Interviewer: The target is dihydrofolate reductase from Candidatus Cloacimonas sp.: MNPKIIVAMADDRVIGRDNEMPWHIPEDLAWFKQHTMGHPIIMGKETFLSLGAALPGRENVVLSRDQAFRAEKTIVLGSLQEAMRLYPNAFIIGGASIFTQALPMVNTMYITHIQAQIPGNIRFPEYDPAMWDVQVLKKLTSECGHRLIFCIYKRKVNENPETSSRGQHG

The starting design is a 63-residue minibinder: MSDEELEEELDELISYGAIRSKKQLKKYVKRWRNSKAPKVREFVKNVKESRGPDFEEELEKLQ

This is the structural model for those sequences.
């Protein structure tokens, strides 16, 4: 089992703006809680500091190379690779630098697409859509009027053809 | 708002991960800086300690 990315993004992969979140979408917060509850969550130090406290019901794993960094009700680790080995059922929740490291290492991403042009300068890393199978899990319009599409992206397996175990004809 | 109502609001915000930015965090810390509710006081204290003196300086500028 590999840890999974979970992220909400607007058009052009915008996930934030310096010192602010450019949206408030309760429906996505509910989706985030629903999927992460009972799972470890892996995040960078700045993401943790923005949350203000450890999220309850989830093992809070914070990535920092600062040996002096401590936070109540968290586990601090020095590398994403170590966190992923120790917490194979975790969700990686950001920020942008952690997503950039995680993208080549994950096989599953939960992406909420907010269908809106919202100004921001922090973006989810570029990914090649052809490398991912996408399933729409849910669609809705938020109370603020934005169309939301909740997707699961699964990395396409087979860069080398598999044998008959694939079961193509049936 | 009673202490119990404030603590419920805080618990809900944290549980949903609703605070997602430094700007949002500053908003709540400013709103609650004089609260006597125990969980709220602890939250404010922990945020100030975790983010350090640059954050506190920025809060003072907002006054």
């Amino acid at each position: 089992m590999n840890p999974k990315i979970i992220v909400a993004m607007a058009d052009d992969r915008v996930i934030g703006r310096d010192n602010e979140m450019p949206w408030h979408i309760p429906e996505d917060l509910a989706w985030f809680k629903q999927h992460t509850m009972g799972h470890p969550i892996i995040m960078g130090k700045e993401t943790f500091l923005s949350l203000g406290a450890a999220l309850p019901g989830r093992e809070n794993v914070v990535l920092s190379r600062d040996q002096a960094f401590r936070a109540e009700k968290t586990i601090v680790l020095g590398s994403l690779q170590e966190a992923m080995r120790l917490y194979p059922n975790a969700f990686i929740i950001g920020g942008a630098s952690i997503f950039t490291q995680a993208l080549p290492m994950v096989n599953t991403m939960y992406i909420t697409h907010i269908q809106a042009q919202i100004p921001g300068n922090i973006r989810f890393p570029e990914y090649d859509p052809a490398m991912w199978d996408v399933q729409v899990l849910k669609k809705l319009t938020s109370e603020c009027g934005h169309r939301l599409i909740f997707c699961i992206y699964k990395r396409k397996v087979n860069e080398n053809p598999e044998t008959s175990s694939r079961g193509q004809h049936g | 708002m009673s202490d119990e109502e404030l603590e419920e609001e805080l618990d809900e915000l944290i549980s949903y991960g609703a605070i997602r930015s430094k700007k949002q965090l500053k908003k709540y810390v400013k709103r609650w800086r004089n609260s006597k509710a125990p969980k709220v006081r602890e939250f404010v204290k922990n945020v100030k300690e975790s983010r350090g003196p640059d954050f506190e300086e920025e809060l003072e500028k907002l006054q």

Where do they meet?

Designer: The binder's first helix lies against target L29, A30, K33, A53 and L55. The following loop and the start of its second helix meet target N19, E20 and M21, while its third helix reaches target E46, L49 and G52. All structures and outcomes here are computed, with none measured by experiment.

Interviewer: How do you rate a candidate with I14T, K23Q and L25F?

Designer: Very harmful to predicted binding. Originally, binder I14 rests against target A53 and L55, binder K23 forms a salt bridge with target E20, and binder L25 grazes target L49, S50 and G52. The candidate has no reliable placement, so I can't describe new contacts or single out a substitution.

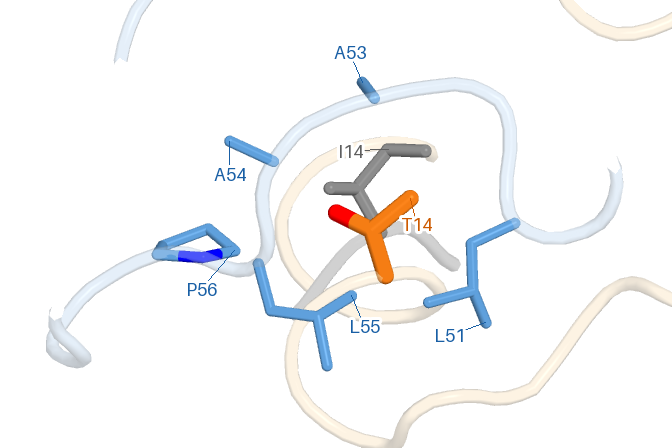
I14T near target A53 and L55, with the old side chain gray, the new one orange and target residues blue. Dashes in these pictures mark polar contacts in a single prediction; only those that persist from model to model count as bonds in the text.

Interviewer: Which way does affinity move with I14V, K22M and R51K?

Designer: Sharply downward, in the prediction. Valine shortens binder position 14, methionine uncharges position 22 beside target N19, and lysine offers fewer hydrogen bond donors than R51, which engages target E46 and L49. Any could matter, but the binding arrangement is too uncertain to tell.

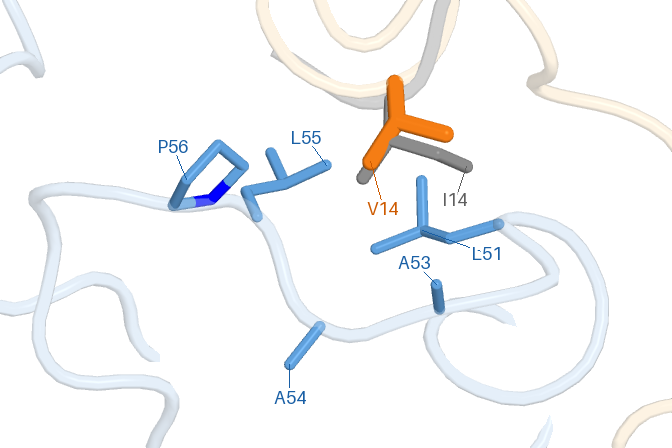
I14V beside target A53, A54 and L55.

Interviewer: True or false: R20F with R51F makes a weaker binder.

Designer: True, it is predicted to be far weaker. Binder R20, in the loop against target M21, and R51, in the third helix, both trade a positive charge for an aromatic ring. No dependable pose emerges to show where those rings go.

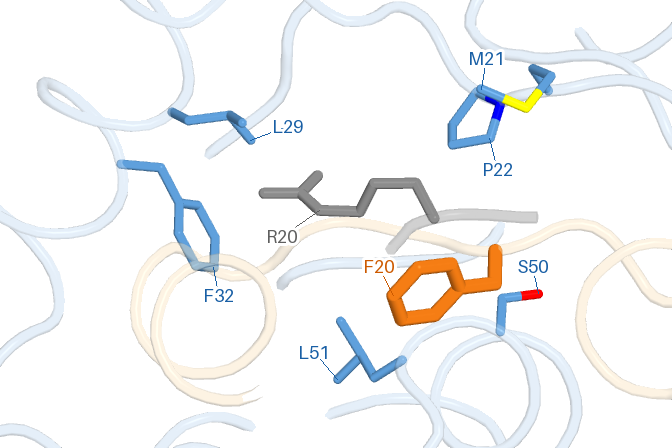
R20F with target M21, L29, F32 and L51.

Interviewer: Would R51F alone hurt the grip?

Designer: Yes, the modelled grip weakens greatly. Binder R51 makes a salt bridge with target E46 and a hydrogen bond to the backbone of target L49. Phenylalanine still leans on L49 but can form neither bond, which plausibly costs this design an anchor. The starting sequence remains the working design.

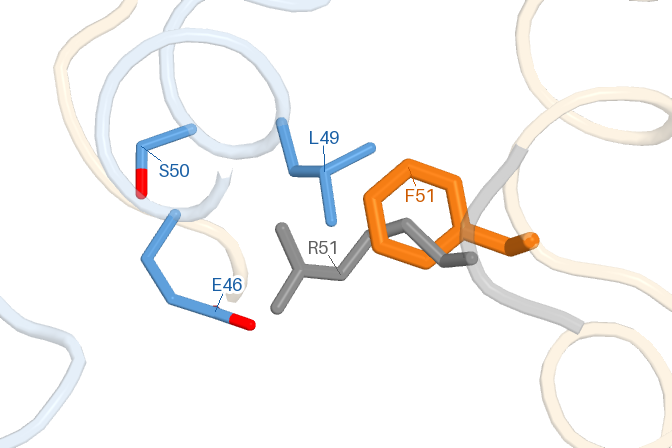
R51F beside target E46, L49 and S50.

Interviewer: What's your rating of K22P with K23E?

Designer: Most likely very harmful, by the prediction. At the start of the binder's second helix, K22 contacts target N19, whereas proline only brushes target S50. Binder K23 has a backbone hydrogen bond with N19 and a salt bridge with target E20. Glutamate loses both and puts a negative charge beside E20. Repulsion is a reasonable suspect, though the proline may contribute.

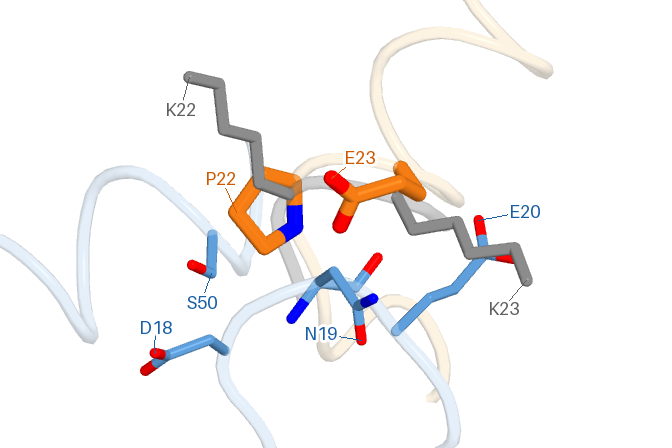
K22P and K23E near target N19, E20 and S50.

Interviewer: Where does affinity go with S21N, F43L and V47I?

Designer: Computed affinity falls steeply. Binder S21 hydrogen bonds to the backbone of target M21. In the binder's third helix, F43 covers target G52 and A53, and V47 meets G52. Those small target residues let a helix approach closely, so reshaping its face may spoil the fit, but there is no trustworthy pose to confirm that.

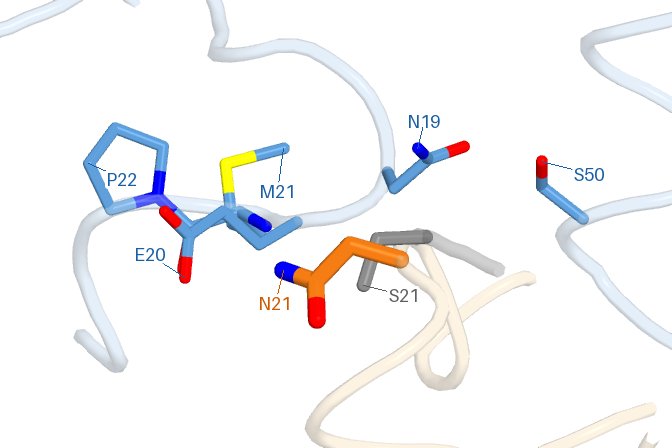
S21N, laid onto the earlier design's pose, near target E20, M21 and S50.

Interviewer: True or false: S21G, Q24K and L25V together weaken binding.

Designer: False, predicted binding strengthens, and this becomes the working design. Binder G21 gives up serine's bond to target M21 and makes a backbone hydrogen bond with target S50. Binder V25 settles against target S50 and G52, which leucine only skimmed. Position 24 stays marginal, shifting from target M21 to E20.

Nearby, binder R20 gains a backbone hydrogen bond with target M21 and contact with target L51, and binder K22 gains a backbone bond to target E20. Smaller side chains may let the loop seat better, though the credit belongs to the set.

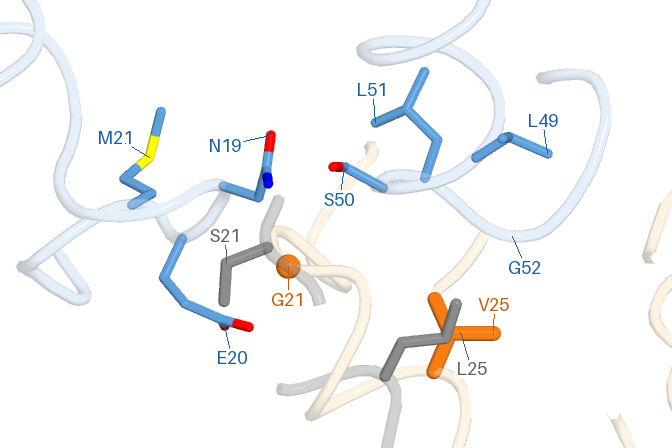
S21G and L25V with target E20, M21, S50 and G52.

Interviewer: Would A18D hurt the grip?

Designer: Yes, it is expected to weaken binding severely. In the binder's loop, A18 lightly touches target L29. Aspartate presses against L29 and hydrogen bonds to target H24, but binder R20 loses its backbone bond with target M21, and binder K22 loses contact with target S50. I infer that a larger, charged group beside a leucine unsettles the loop, outweighing the new bond.

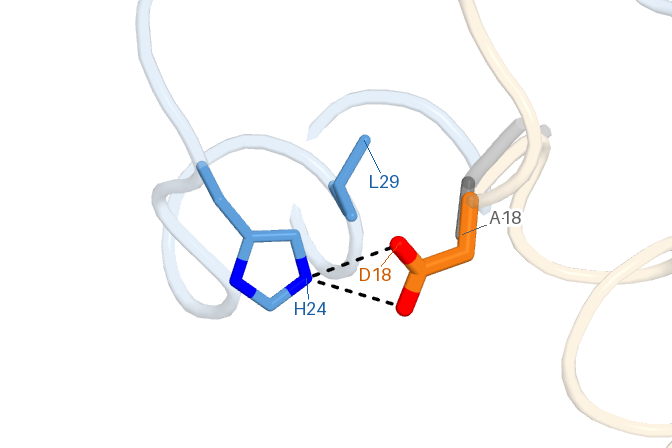
A18D near target H24 and L29.

Interviewer: How does I19Q rate?

Designer: Very harmful in the model. Binder I19, also in the loop, lies against target L51, a pairing of hydrophobic side chains. Glutamine's polar amide probably suits that surface poorly, although the candidate can't be placed with enough certainty to see its contacts.

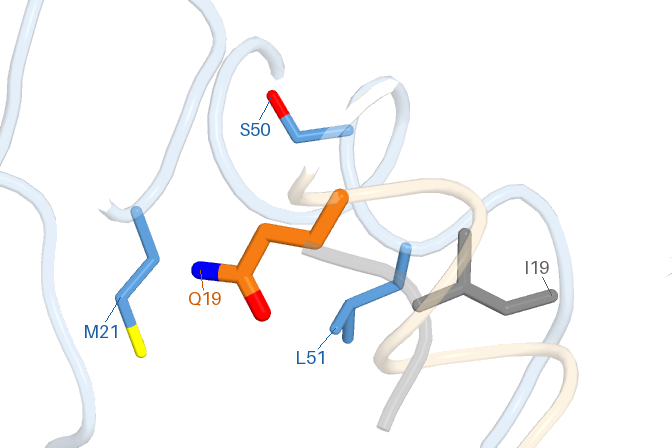
I19Q with target M21, S50 and L51.

Interviewer: Which direction does affinity take with K22P and V25L?

Designer: Downward, as predicted. In the working design, binder K22 forms a salt bridge with target E46, makes backbone hydrogen bonds with target N19 and E20, and touches target L49 and S50. Proline, lacking both the charge and a backbone NH, keeps only nonbonded contact with N19 and E20. Binder L25 meets target S50 and G52 as valine does. Binder R20 also loses its bond to target M21, and binder N46 leaves target E72. The proline looks likelier to be responsible, but it isn't isolated.

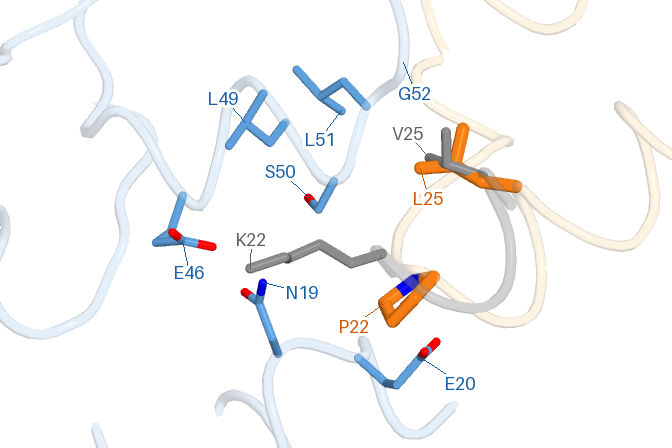
K22P and V25L near target N19, E46, S50 and G52.

Interviewer: True or false: R51F weakens the current working design.

Designer: False, it is predicted to bind more strongly, and we carry it forward. Here binder R51 touches target L49 and bonds to its backbone, but has no salt bridge with target E46, which pairs with binder K22. Phenylalanine keeps the L49 contact, while K22 loses its contact with target N19 and its backbone bond to target E20. My inference is that with E46 served by the lysine, position 51 can afford a hydrophobic ring. The same substitution can have opposite effects in different backgrounds.

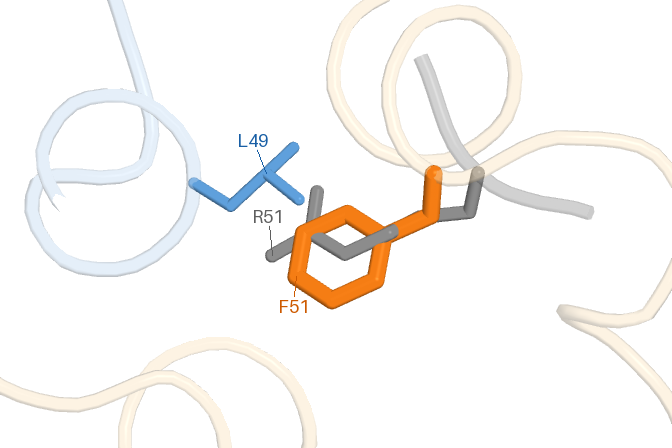
R51F beside target L49.

Interviewer: Would V25F hurt the grip?

Designer: Yes, the computed grip is far weaker. Binder V25 sits against target S50 and G52, where a bulky ring probably lacks room. That is a chemical guess, since no convincing complex is found.

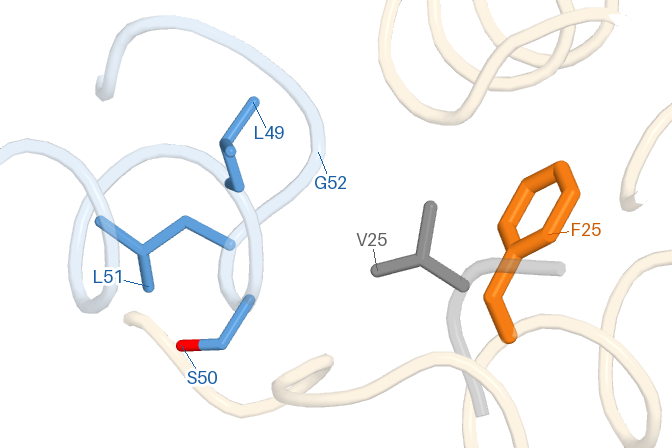
V25F with target L49, S50, L51 and G52.

Interviewer: How do you rate I14R, G21S and K22P?

Designer: Strongly harmful to predicted binding. Binder R14 swaps isoleucine's hydrophobic contact with target A53 and L55 for a hydrogen bond to the backbone of target A54. Binder S21 keeps the backbone bond with target S50 and adds a hydrogen bond to target E20. Binder P22 touches target N19 and S50 but forfeits the E46 salt bridge.

Elsewhere, binder E42 gains a salt bridge with target K73, while binder K23 loses its backbone bond to E20 and binder V25 loses contact with S50. The new polar bonds apparently don't repay the losses.

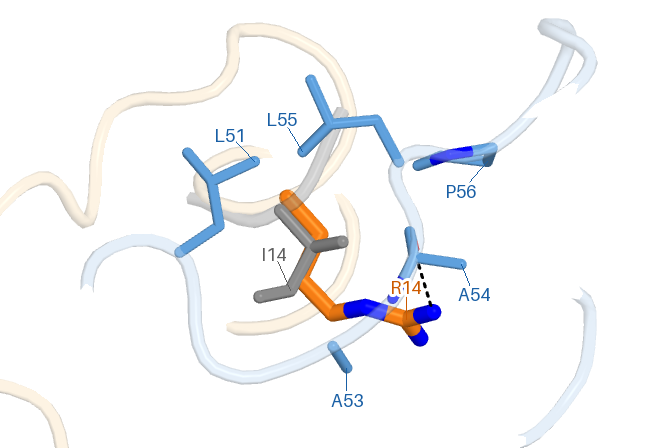
I14R near target A53, A54 and L55.

Interviewer: Which way does affinity move with R20Q and F51L?

Designer: Far downward, according to the model. Binder R20 lies along target M21 and L51, and binder F51 against target L49. Both replacements are smaller and might cover those hydrophobic residues less well, but without a credible pose the cause stays open.

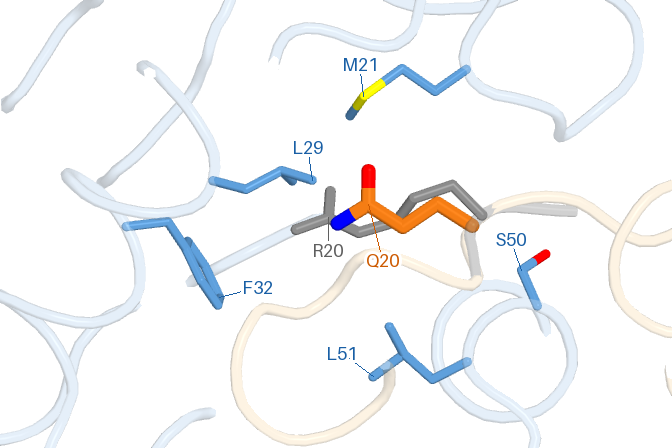
R20Q with target M21, F32 and L51.

Interviewer: True or false: I14L with G21S gives a weaker binder.

Designer: False, predicted affinity rises, and this becomes the working design. Binder L14 stays against target A53 while letting go of L55. Binder S21 adds a hydrogen bond to target E20 and keeps its backbone bond with target S50. Binder E42 gains the salt bridge with target K73, and binder K23 loses its backbone bond to E20.

Serine makes the same bonds in the candidate with R14 and P22, which suggests that the trouble there lies with one or both of those. Here I can't divide the benefit between leucine and serine.

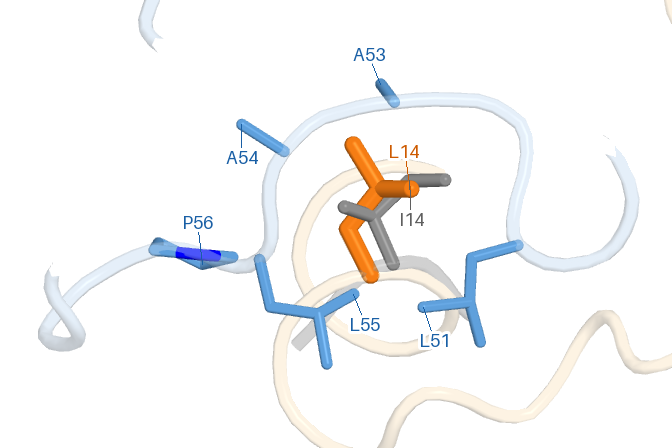
I14L beside target A53 and L55.

Interviewer: Would S21L with F51A hurt the grip?

Designer: Yes, predicted binding weakens greatly. Leucine at binder position 21 has no hydroxyl for target E20 and adds bulk to the loop, while alanine at 51 removes the ring lying against target L49. Either could be costly, and the candidate's placement is too doubtful to separate them.

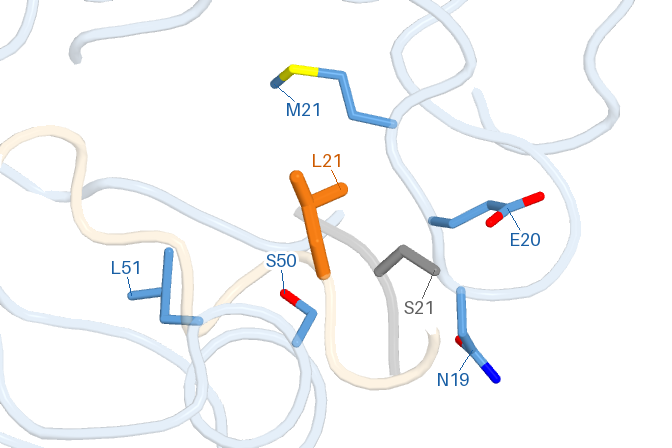
S21L, laid onto the earlier design's pose, near target E20, M21 and S50.

Interviewer: Which design is best overall?

Designer: The one carrying I14L, Q24K, L25V and R51F, with serine restored at 21: MSDEELEEELDELLSYGAIRSKKKVKKYVKRWRNSKAPKVREFVKNVKESFGPDFEEELEKLQ

It is predicted to bind far better than the start, with a confidently modelled interface.

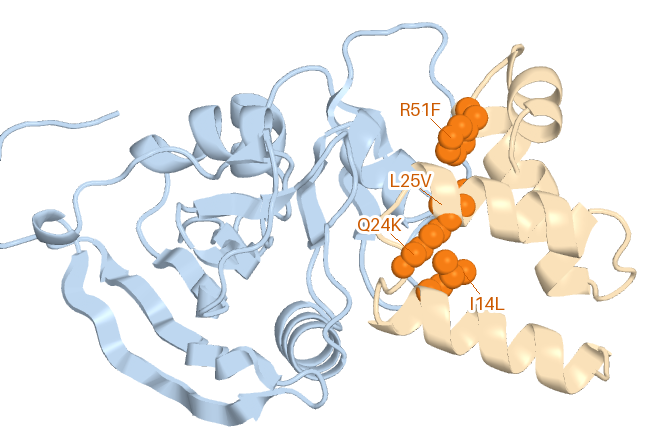
The whole final complex, with the target pale blue, the binder pale orange and side chains that differ from the start as orange spheres.

Interviewer: What does this target want from a binder?

Designer: The predictions favor close hydrophobic cover of target L49 through A53. On the binder, that means leucine at 14, isoleucine at 19, a compact valine at 25, and F43 and V47 over target G52. Phenylalanine suits 51 in the background where K22 pairs with target E46.

They also favor a snug binder loop, with A18 small, R20 along target M21 and L51, and a small residue at 21 whose backbone bonds to target S50. Binder S15 and Y16 keep their contacts around target K33, and binder E42 pairs with target K73, though no candidate varies those positions.

The substitutions to avoid are aspartate at 18, glutamine at 19, phenylalanine at 25, and any that leave target E46 without a positive partner. Proline at 22, glutamate at 23 and larger residues at 21 also look unfavorable, although they appear only alongside other changes.